Designing a minibinder against ribosomal silencing factor RsfS

The starting design is a helical minibinder of 69 residues. Its second and third helices, and the loop between them, rest on the target, RsfS from a Hydrogenedentes bacterium.

Target sequence: MLRIGTIAADYKAIDLRAYDVRDLTLIADSFVICSAASEPQFKAIANGIRDRMKKAGVRLLRSEGEPRGGWRVLDYGIVIVHIFREEARAFYDLDGLWGDAPAIDLGSSEKPER

Starting design: PPETKAERMARLRREIRESGPKSVLYRLHMALLRKLIAKNGGKGKISKELKREFHAELAEIDEAVAAAA

The predicted pose of the binder on its target:
């Protein structure tokens, strides 16, 4: 889970959040949700996570996306990643649906750039 | 026409055998989410009522799939 957060941050994912959903659903332990400001960034985040997780030996169970909706799902089993174009994120409002779940700290210990 | 409880469990067991319990959960979860989004009509923040409905239906789906698996 921290690996996926690190990769998303490396690709400058916007509003990167993680929720611990173990007490709310059986489908996964956590959800990671992030946004992209552009179509190239959207594709880069999705491809970057997939490529680096494959190199780390972590199997992708499924990948799904809306062709024109700006929403990509990467299902790694215990973690499910939702990548959105900014406007699509507001439309689906997953943060509202899962906002009562405990947040997972993905990078509060990261040093800011100088 | 509505399925009986026994018919639903037989269907879920068959689907689990064919594709695994994780795949069945994923499909049912995504179908529920899309149904809720359509019901919300793109109004932005999902109401507390719809949120409670979503989580109640999701819990029922989780329970049914766990029992069928």
């Amino acid at each position: 889970m921290l690996r996926i957060g690190t990769i998303a941050a490396d690709y400058k994912a916007i509003d990167l959040r993680a929720y611990d959903v173990r007490d709310l659903t059986l489908i996964a332990d956590s959800f990671v949700i992030c946004s992209a400001a552009s179509e190239p960034q959207f594709k880069a985040i999705a491809n970057g996570i997939r490529d680096r997780m494959k190199k780390a030996g972590v199997r992708l169970l499924r990948s799904e996306g809306e062709p024109r909706g700006g929403w990509r799902v990467l299902d790694y089993g215990i973690v499910i990643v939702h990548i959105f174009r900014e406007e699509a994120r507001a439309f689906y409002d997953l943060d509202g649906l899962w906002g009562d779940a405990p947040a997972i700290d993905l990078g509060s210990s990261e040093k800011p750039e100088r | 026409p509505p399925e009986t409880k026994a018919e639903r469990m037989a269907r879920l067991r068959r689907e689990i055998r064919e594709s695994g319990p994780k795949s069945v959960l994923y499909r049912l979860h995504m179908a529920l989410l899309r149904k809720l989004i359509a019901k919300n009509g793109g109004k932005g923040k999902i109401s507390k009522e719809l949120k409670r409905e979503f989580h109640a239906e999701l819990a029922e789906i989780d329970e049914a799939v766990a029992a069928a698996a």

The binder's second helix crosses the target's strands near Trp71 and Asp75, while its third lies along the target's Leu97, Trp98 and Thr25. All structures and binding effects here are computed predictions, not experimental measurements. Each variant edits the binder and is compared with the working design, the best so far.

Problem: What do Ser23Thr and Tyr26Ile, both in the second helix, do to the starting design?

Solution: Predicted affinity is about the same, and neither edit is kept. Threonine preserves serine's hydrogen bond to the target's Arg62. Isoleucine retains tyrosine's packing and reaches the target's Asp75 but cannot hydrogen-bond to its Glu64, suggesting that this bond is dispensable.

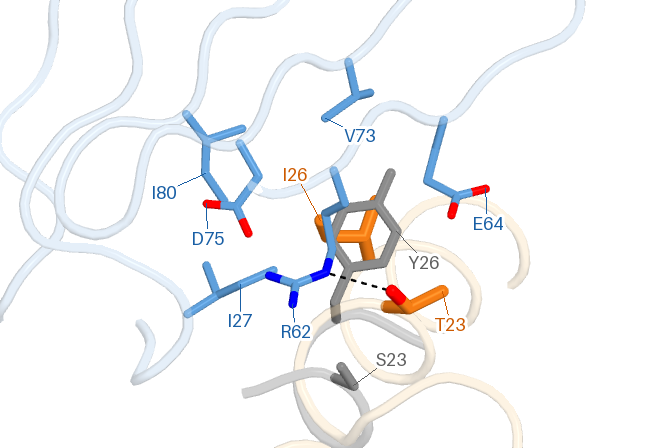
Tyr26Ile and Ser23Thr near the target's Arg62, Glu64 and Asp75, with old side chains gray, new ones orange and target residues blue. The close-ups each come from a single predicted structure, whose polar contacts are dashed; a bond that most other predictions lack is treated as absent in the text.

Problem: How does the binder fare with Leu33Arg in the second helix and Asp62Lys in the third?

Solution: It underperforms badly in silico, with no reliable placement on the target. Leu33 was packed against the target's Trp71 and Leu94, and Asp62 hydrogen-bonded to its Thr25 and Leu26 backbone. Charge in an oily patch could be responsible, as could replacing a hydrogen-bond acceptor with a donor.

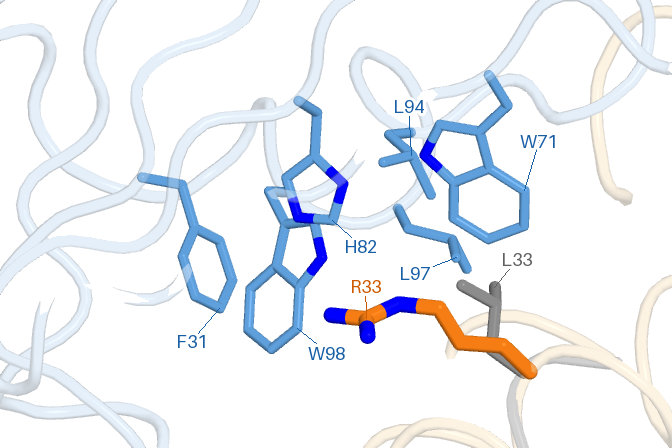
Leu33Arg, laid onto the earlier pose, near the target's Trp71 and Leu94.

Problem: What follows from His29Phe in the second helix together with Asp62Glu?

Solution: The modelled interaction gets weaker. Phenylalanine touches the target's Ile27, Phe31 and Trp98 as histidine did, and glutamate keeps aspartate's bonds. The binder's Leu58 loses contact with the target's Thr25 and Trp98, but neither edit is clearly responsible.

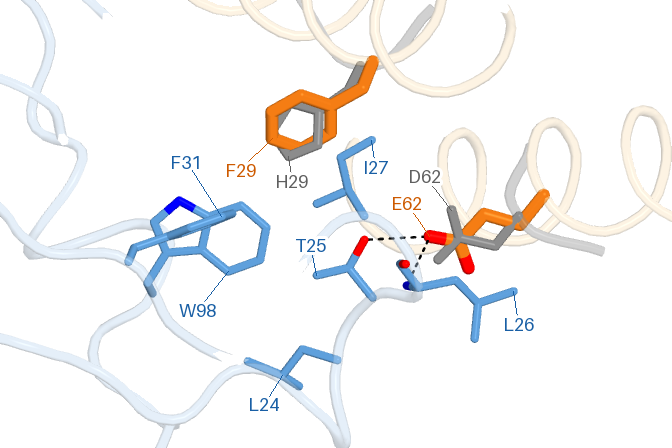
Asp62Glu and His29Phe beside the target's Thr25, Ile27, Phe31 and Trp98.

Problem: Where do Lys51Arg and Leu58Ser, both in the third helix, take the design?

Solution: Predicted affinity is far lower, and the binder's position becomes uncertain. Arginine preserves the charge with which Lys51 paired with the target's Asp100. Small, polar serine seems the likelier problem, since it replaces a leucine that covered the target's Thr25 and Trp98.

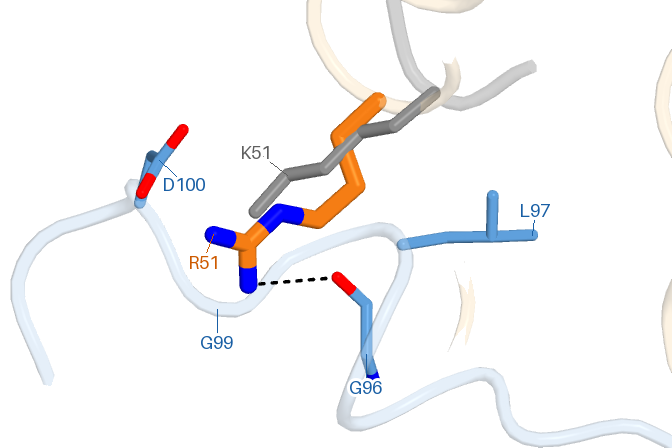
Lys51Arg near the target's Gly96, Leu97 and Asp100.

Problem: What happens when the third helix takes Phe54His and Leu58Phe?

Solution: The variant underperforms by a wide margin in silico, and no convincing complex emerges. Both original residues leaned on the target's Trp98, with Phe54 also covering its Leu97. Histidine may be too polar for this patch, or phenylalanine too bulky in place of leucine.

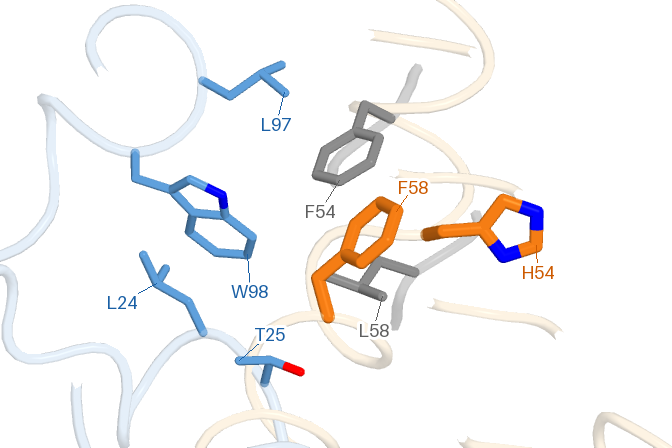
Leu58Phe and Phe54His, laid onto the earlier pose, near the target's Leu97 and Trp98.

Problem: How do Lys22Arg and Tyr26Phe in the second helix affect the design?

Solution: The variant outperforms the start in silico and becomes the working design. Arginine keeps lysine's salt bridge to the target's Asp75 and hydrogen bonds to its Ile27 and Gly77 backbone, and adds packing on Ile27, despite nearing the target's positive Arg62. Phenylalanine gives up the target's Glu64 for its Asp75 and Ile80. Fuller packing by either residue may explain the gain.

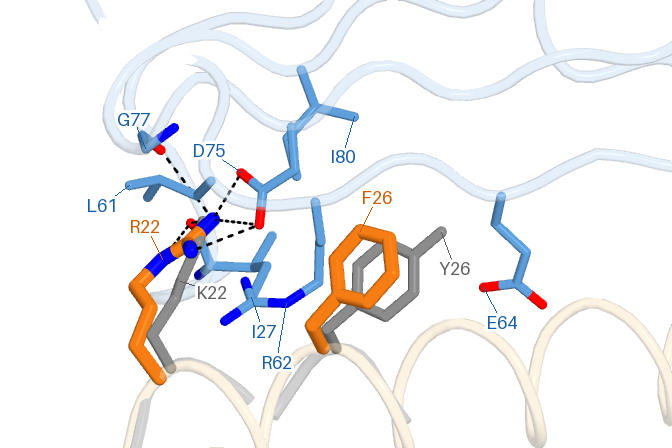
Tyr26Phe and Lys22Arg among the target's Ile27, Arg62, Asp75, Gly77 and Ile80.

Problem: With those edits in place, what comes of Phe26Pro and Phe54Trp?

Solution: The modelled interaction gets much weaker, leaving no trustworthy pose. Proline removes the ring that covered the target's Ile27, Val73 and Ile80, and it tends to disrupt helices. Tryptophan may also crowd the target's Leu97 and Trp98.

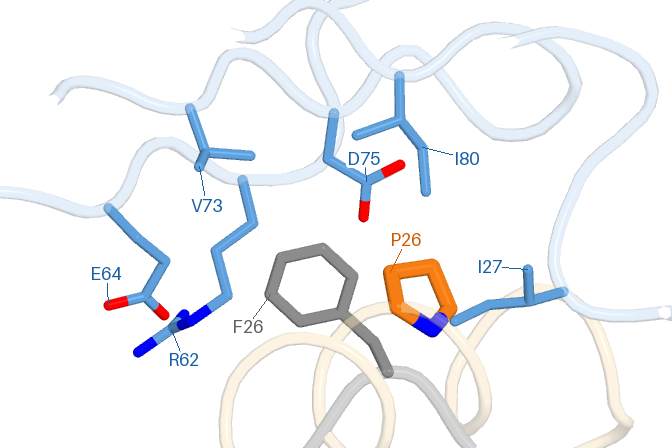
Phe26Pro near the target's Ile27, Val73 and Ile80.

Problem: What is the effect of Arg22His with Leu33Glu?

Solution: Predicted affinity is lower. Histidine hydrogen-bonds to the target's Asp75 and Ile27 backbone, but lacks the salt bridge and the bond to its Gly77. Glutamate leaves the target's Trp71 and Leu94 for Tyr92, another hint that charge suits binder position 33 poorly.

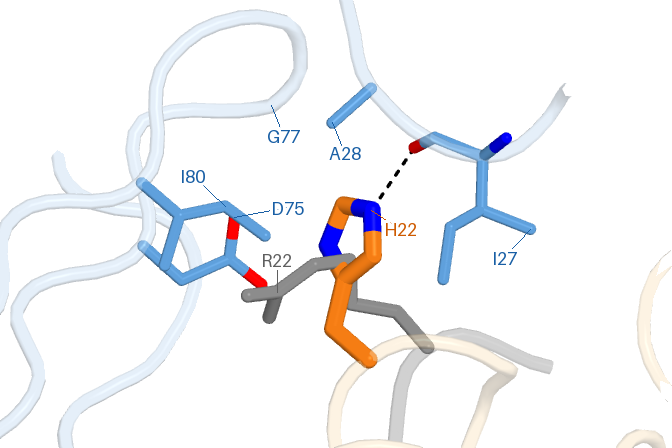
Arg22His, with the old binder laid onto the new pose, near the target's Ile27, Asp75 and Gly77.

Problem: How does the third helix respond to Lys51Leu and Leu58Ile?

Solution: The variant performs about equally in silico, so the working design stands. Leucine still touches the target's Leu97 but loses lysine's bonds to its Gly96 and Asp100. Isoleucine keeps the target's Trp98 and loses Thr25. Those polar bonds apparently matter little here.

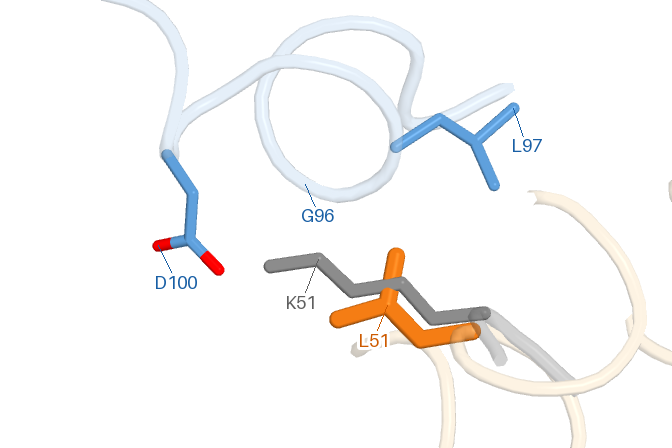
Lys51Leu beside the target's Gly96, Leu97 and Asp100.

Problem: What results from Arg22Met and Leu36Arg, both in the second helix?

Solution: The modelled interaction gets weaker, and the binder shifts. Methionine rests on the target's Val73, Asp75 and Ile80 without arginine's polar bonds. Arg36 hydrogen-bonds to the target's Phe91 backbone, whereas leucine only grazed its Leu97, but this seemingly fails to compensate.

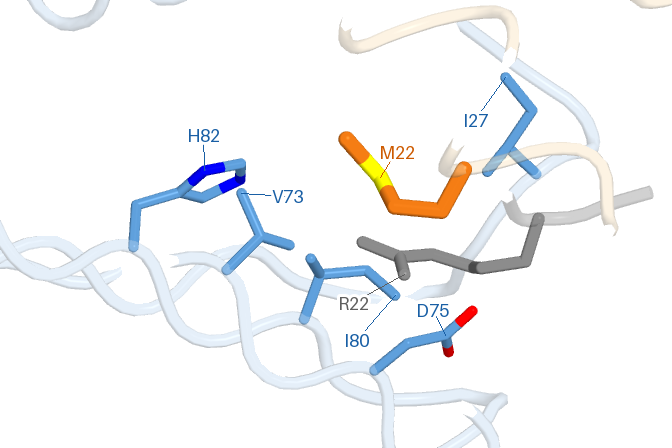
Arg22Met, with the old binder laid onto the new pose, near the target's Val73, Asp75 and Ile80.

Problem: What about the neighbouring edits Arg22Asn and Ser23Glu?

Solution: This pair underperforms in silico. Glutamate forms a salt bridge with the target's Arg62, which serine was only brushing. Asparagine makes just glancing contacts, and is probably too short to replace arginine's bonds to the target's Ile27, Asp75 and Gly77.

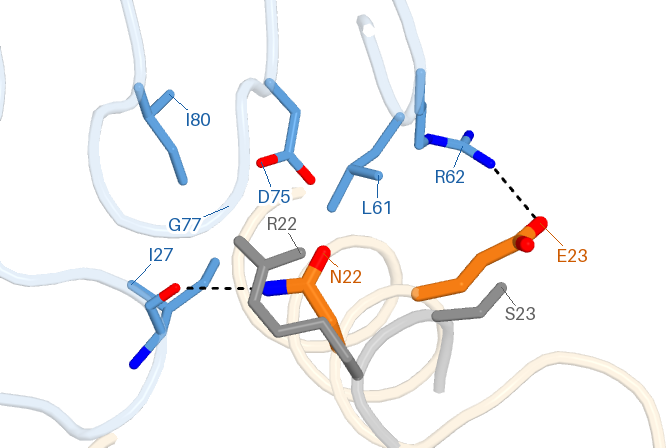
Arg22Asn and Ser23Glu near the target's Ile27, Arg62 and Asp75.

Problem: How does the design fare with Arg22Leu and His29Phe?

Solution: Predicted affinity is much lower. Leucine cannot make arginine's polar bonds and merely skims the target's Arg62. Phenylalanine adds the target's Ile27 and Phe31 to histidine's contact with Trp98, so extra hydrophobic contact here does not rescue the variant.

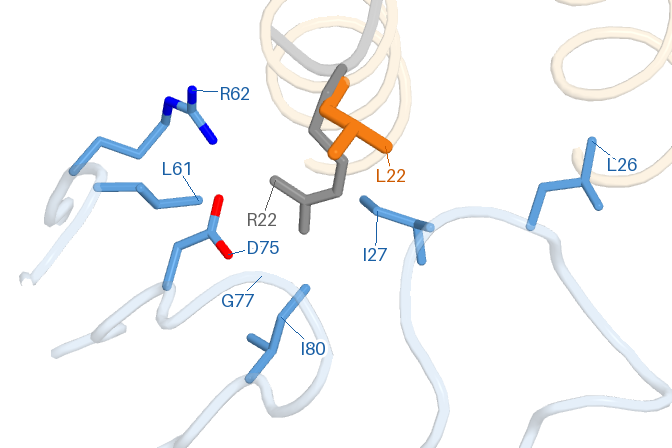
Arg22Leu near the target's Ile27, Arg62, Asp75 and Gly77.

Problem: What do Leu36Gln and Asp62Tyr bring?

Solution: They weaken the modelled interaction. Glutamine loses leucine's light touch on the target's Leu97, while tyrosine maintains the hydrogen bonds to its Thr25 and Leu26. The binder's Leu25 comes away from the target's Leu26 and Ile27, perhaps because the larger ring disturbs nearby packing.

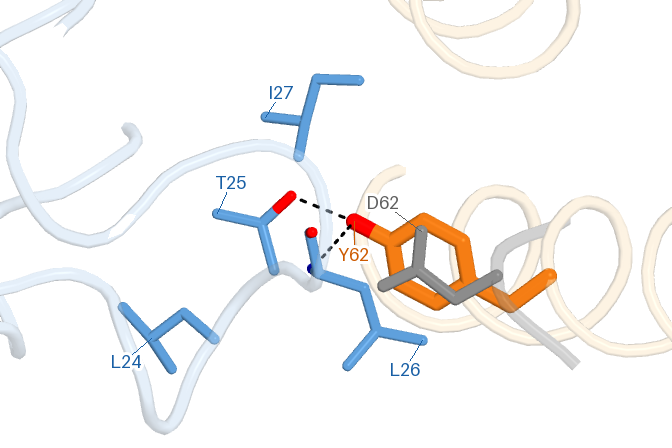
Asp62Tyr beside the target's Thr25, Leu26 and Ile27.

Problem: What happens with Arg22Lys and Asp62Glu, which both preserve charge?

Solution: The variant underperforms in silico. Glutamate retains aspartate's contacts, but lysine only grazes the target's Arg62. Lysine did reach the target's Asp75 in the starting design, so it may simply hold that site less dependably than arginine, whose broad tip offers more hydrogen-bond donors.

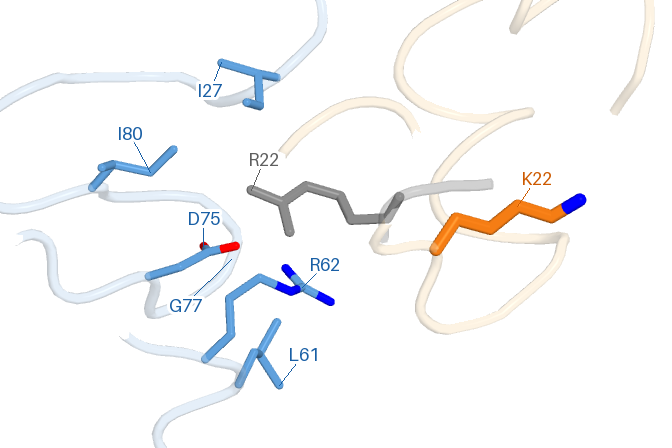
Arg22Lys near the target's Arg62, Asp75 and Gly77.

Problem: What is the outcome of Phe26Trp with Ile46Ala, in the loop between the second and third helices?

Solution: Predicted affinity is lower. Tryptophan keeps phenylalanine's contacts and adds a hydrogen bond to the target's Glu64. Alanine retains the backbone bond to the target's Asp93 but loses isoleucine's packing on Asp93 and Leu97, a plausible source of the decline.

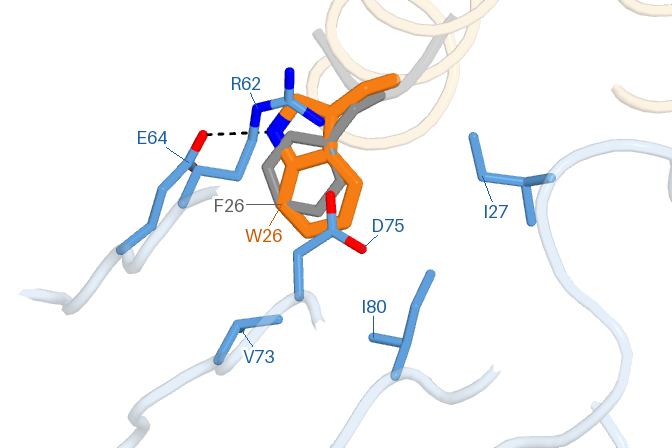
Phe26Trp among the target's Ile27, Glu64, Val73 and Ile80.

Problem: How do Lys51Arg and Ala66Phe, both in the third helix, compare with the working design?

Solution: The modelled interaction gets weaker. Arginine reproduces lysine's bonds to the target's Gly96 and Asp100, while phenylalanine finds no lasting contact where alanine brushed the target's Leu26. These small differences leave the result unexplained.

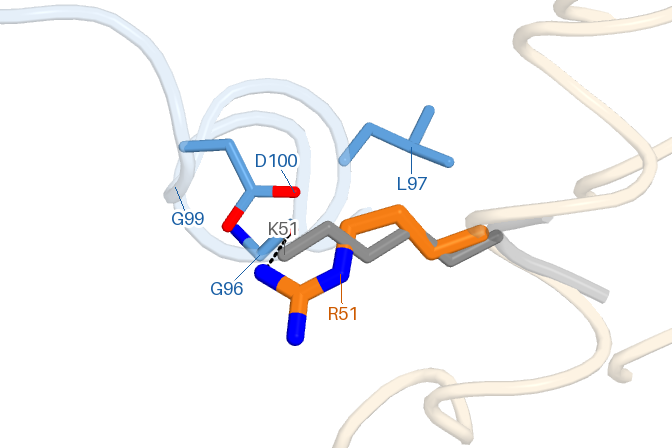
Lys51Arg beside the target's Gly96, Leu97 and Asp100.

Problem: What follows when Arg22Leu is paired with Asp62Gly?

Solution: Predicted affinity is far lower, and the binder cannot be placed with confidence. Both edits remove side chains that hydrogen-bonded to the target's loop from Thr25 to Ile27. Losing both anchors may be too much, and glycine can also loosen a helix.

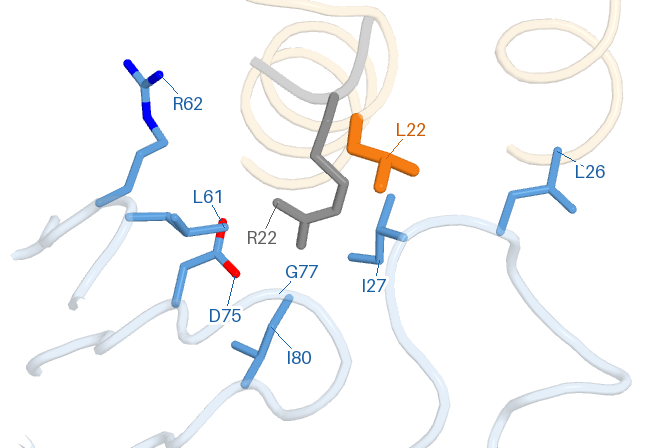
Arg22Leu near the target's Ile27, Asp75 and Gly77.

Problem: What do His55Phe and Asp62Glu do in the third helix?

Solution: The modelled interaction gets stronger, and both edits enter the working design. Phenylalanine trades histidine's hydrogen bond to the target's Leu97 backbone for packing on its Leu24 and Leu97, while keeping Trp98. Glutamate preserves aspartate's contacts and also appeared in losing variants, so the more hydrophobic ring is the likelier contributor, though it is never tested alone.

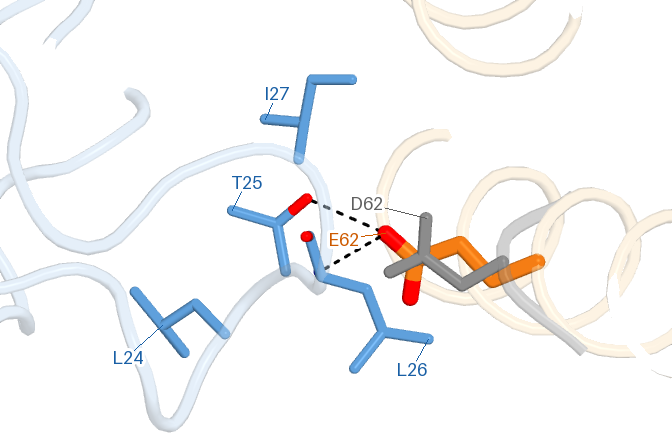
Asp62Glu beside the target's Thr25 and Leu26.

Problem: What comes of Pro21Leu in the second helix and Ile46Leu in the loop?

Solution: The variant outperforms the working design in silico, and both edits are kept. Leu46 holds the backbone bond to the target's Asp93 and restores packing on its Leu97, which isoleucine had lost. Binder position 21 makes no stable contact before or after, yet Met9 in the first helix now meets the target's Asp23, Thr25 and Leu26. Either edit could be helping.

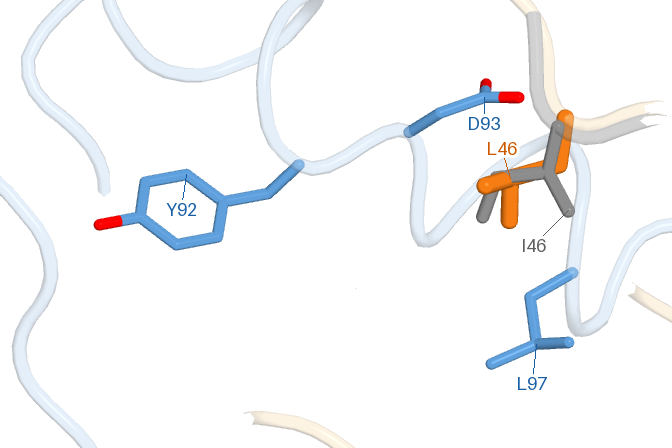
Ile46Leu near the target's Tyr92, Asp93 and Leu97.

That variant is the best overall. It carries Pro21Leu, Lys22Arg, Tyr26Phe, Ile46Leu, His55Phe and Asp62Glu, has a confidently modelled interface, and far outperforms the start in silico.

Final design: PPETKAERMARLRREIRESGLRSVLFRLHMALLRKLIAKNGGKGKLSKELKREFFAELAEIEEAVAAAA

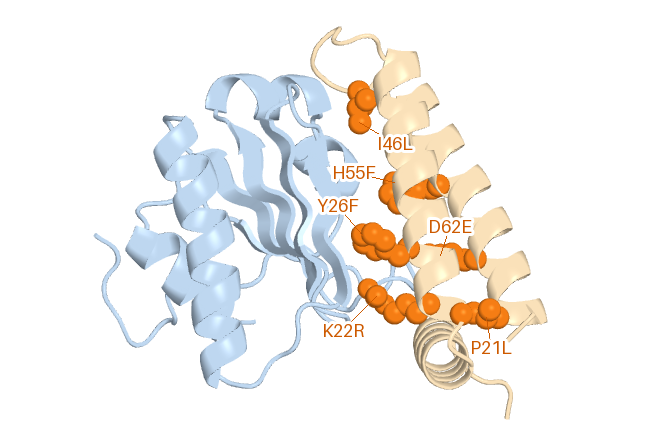
The final complex, with the target pale blue, the binder pale orange and side chains that differ from the start as orange spheres.

Because edits came in pairs, preferences at single positions are inferences. The predictions favor polar anchors with hydrophobic packing around them. Binder position 22 suits arginine, which reaches the target's Asp75 and its Ile27 and Gly77 backbone. Binder position 62 suits an acceptor such as glutamate or aspartate against the target's Thr25 and Leu26. The first helix supports the same loop through the binder's Met9, Leu12, Arg13 and Ile16.

For packing, the predictions favor Phe26 over the target's Ile27 and Ile80, and Leu33 against its Trp71 and Leu94. The target's Leu97 and Trp98 are best covered by the binder's Leu46, Phe54 and Phe55, while binder position 51 seems able to do without its charge.

The predictions argue against replacing the binder's Arg22 or His29, putting charge at 33, shrinking 46, and introducing proline at 26, serine at 58, or lysine or glycine at 62. An added hydrogen bond or salt bridge did not rescue variants that gave up an anchor or hydrophobic packing elsewhere.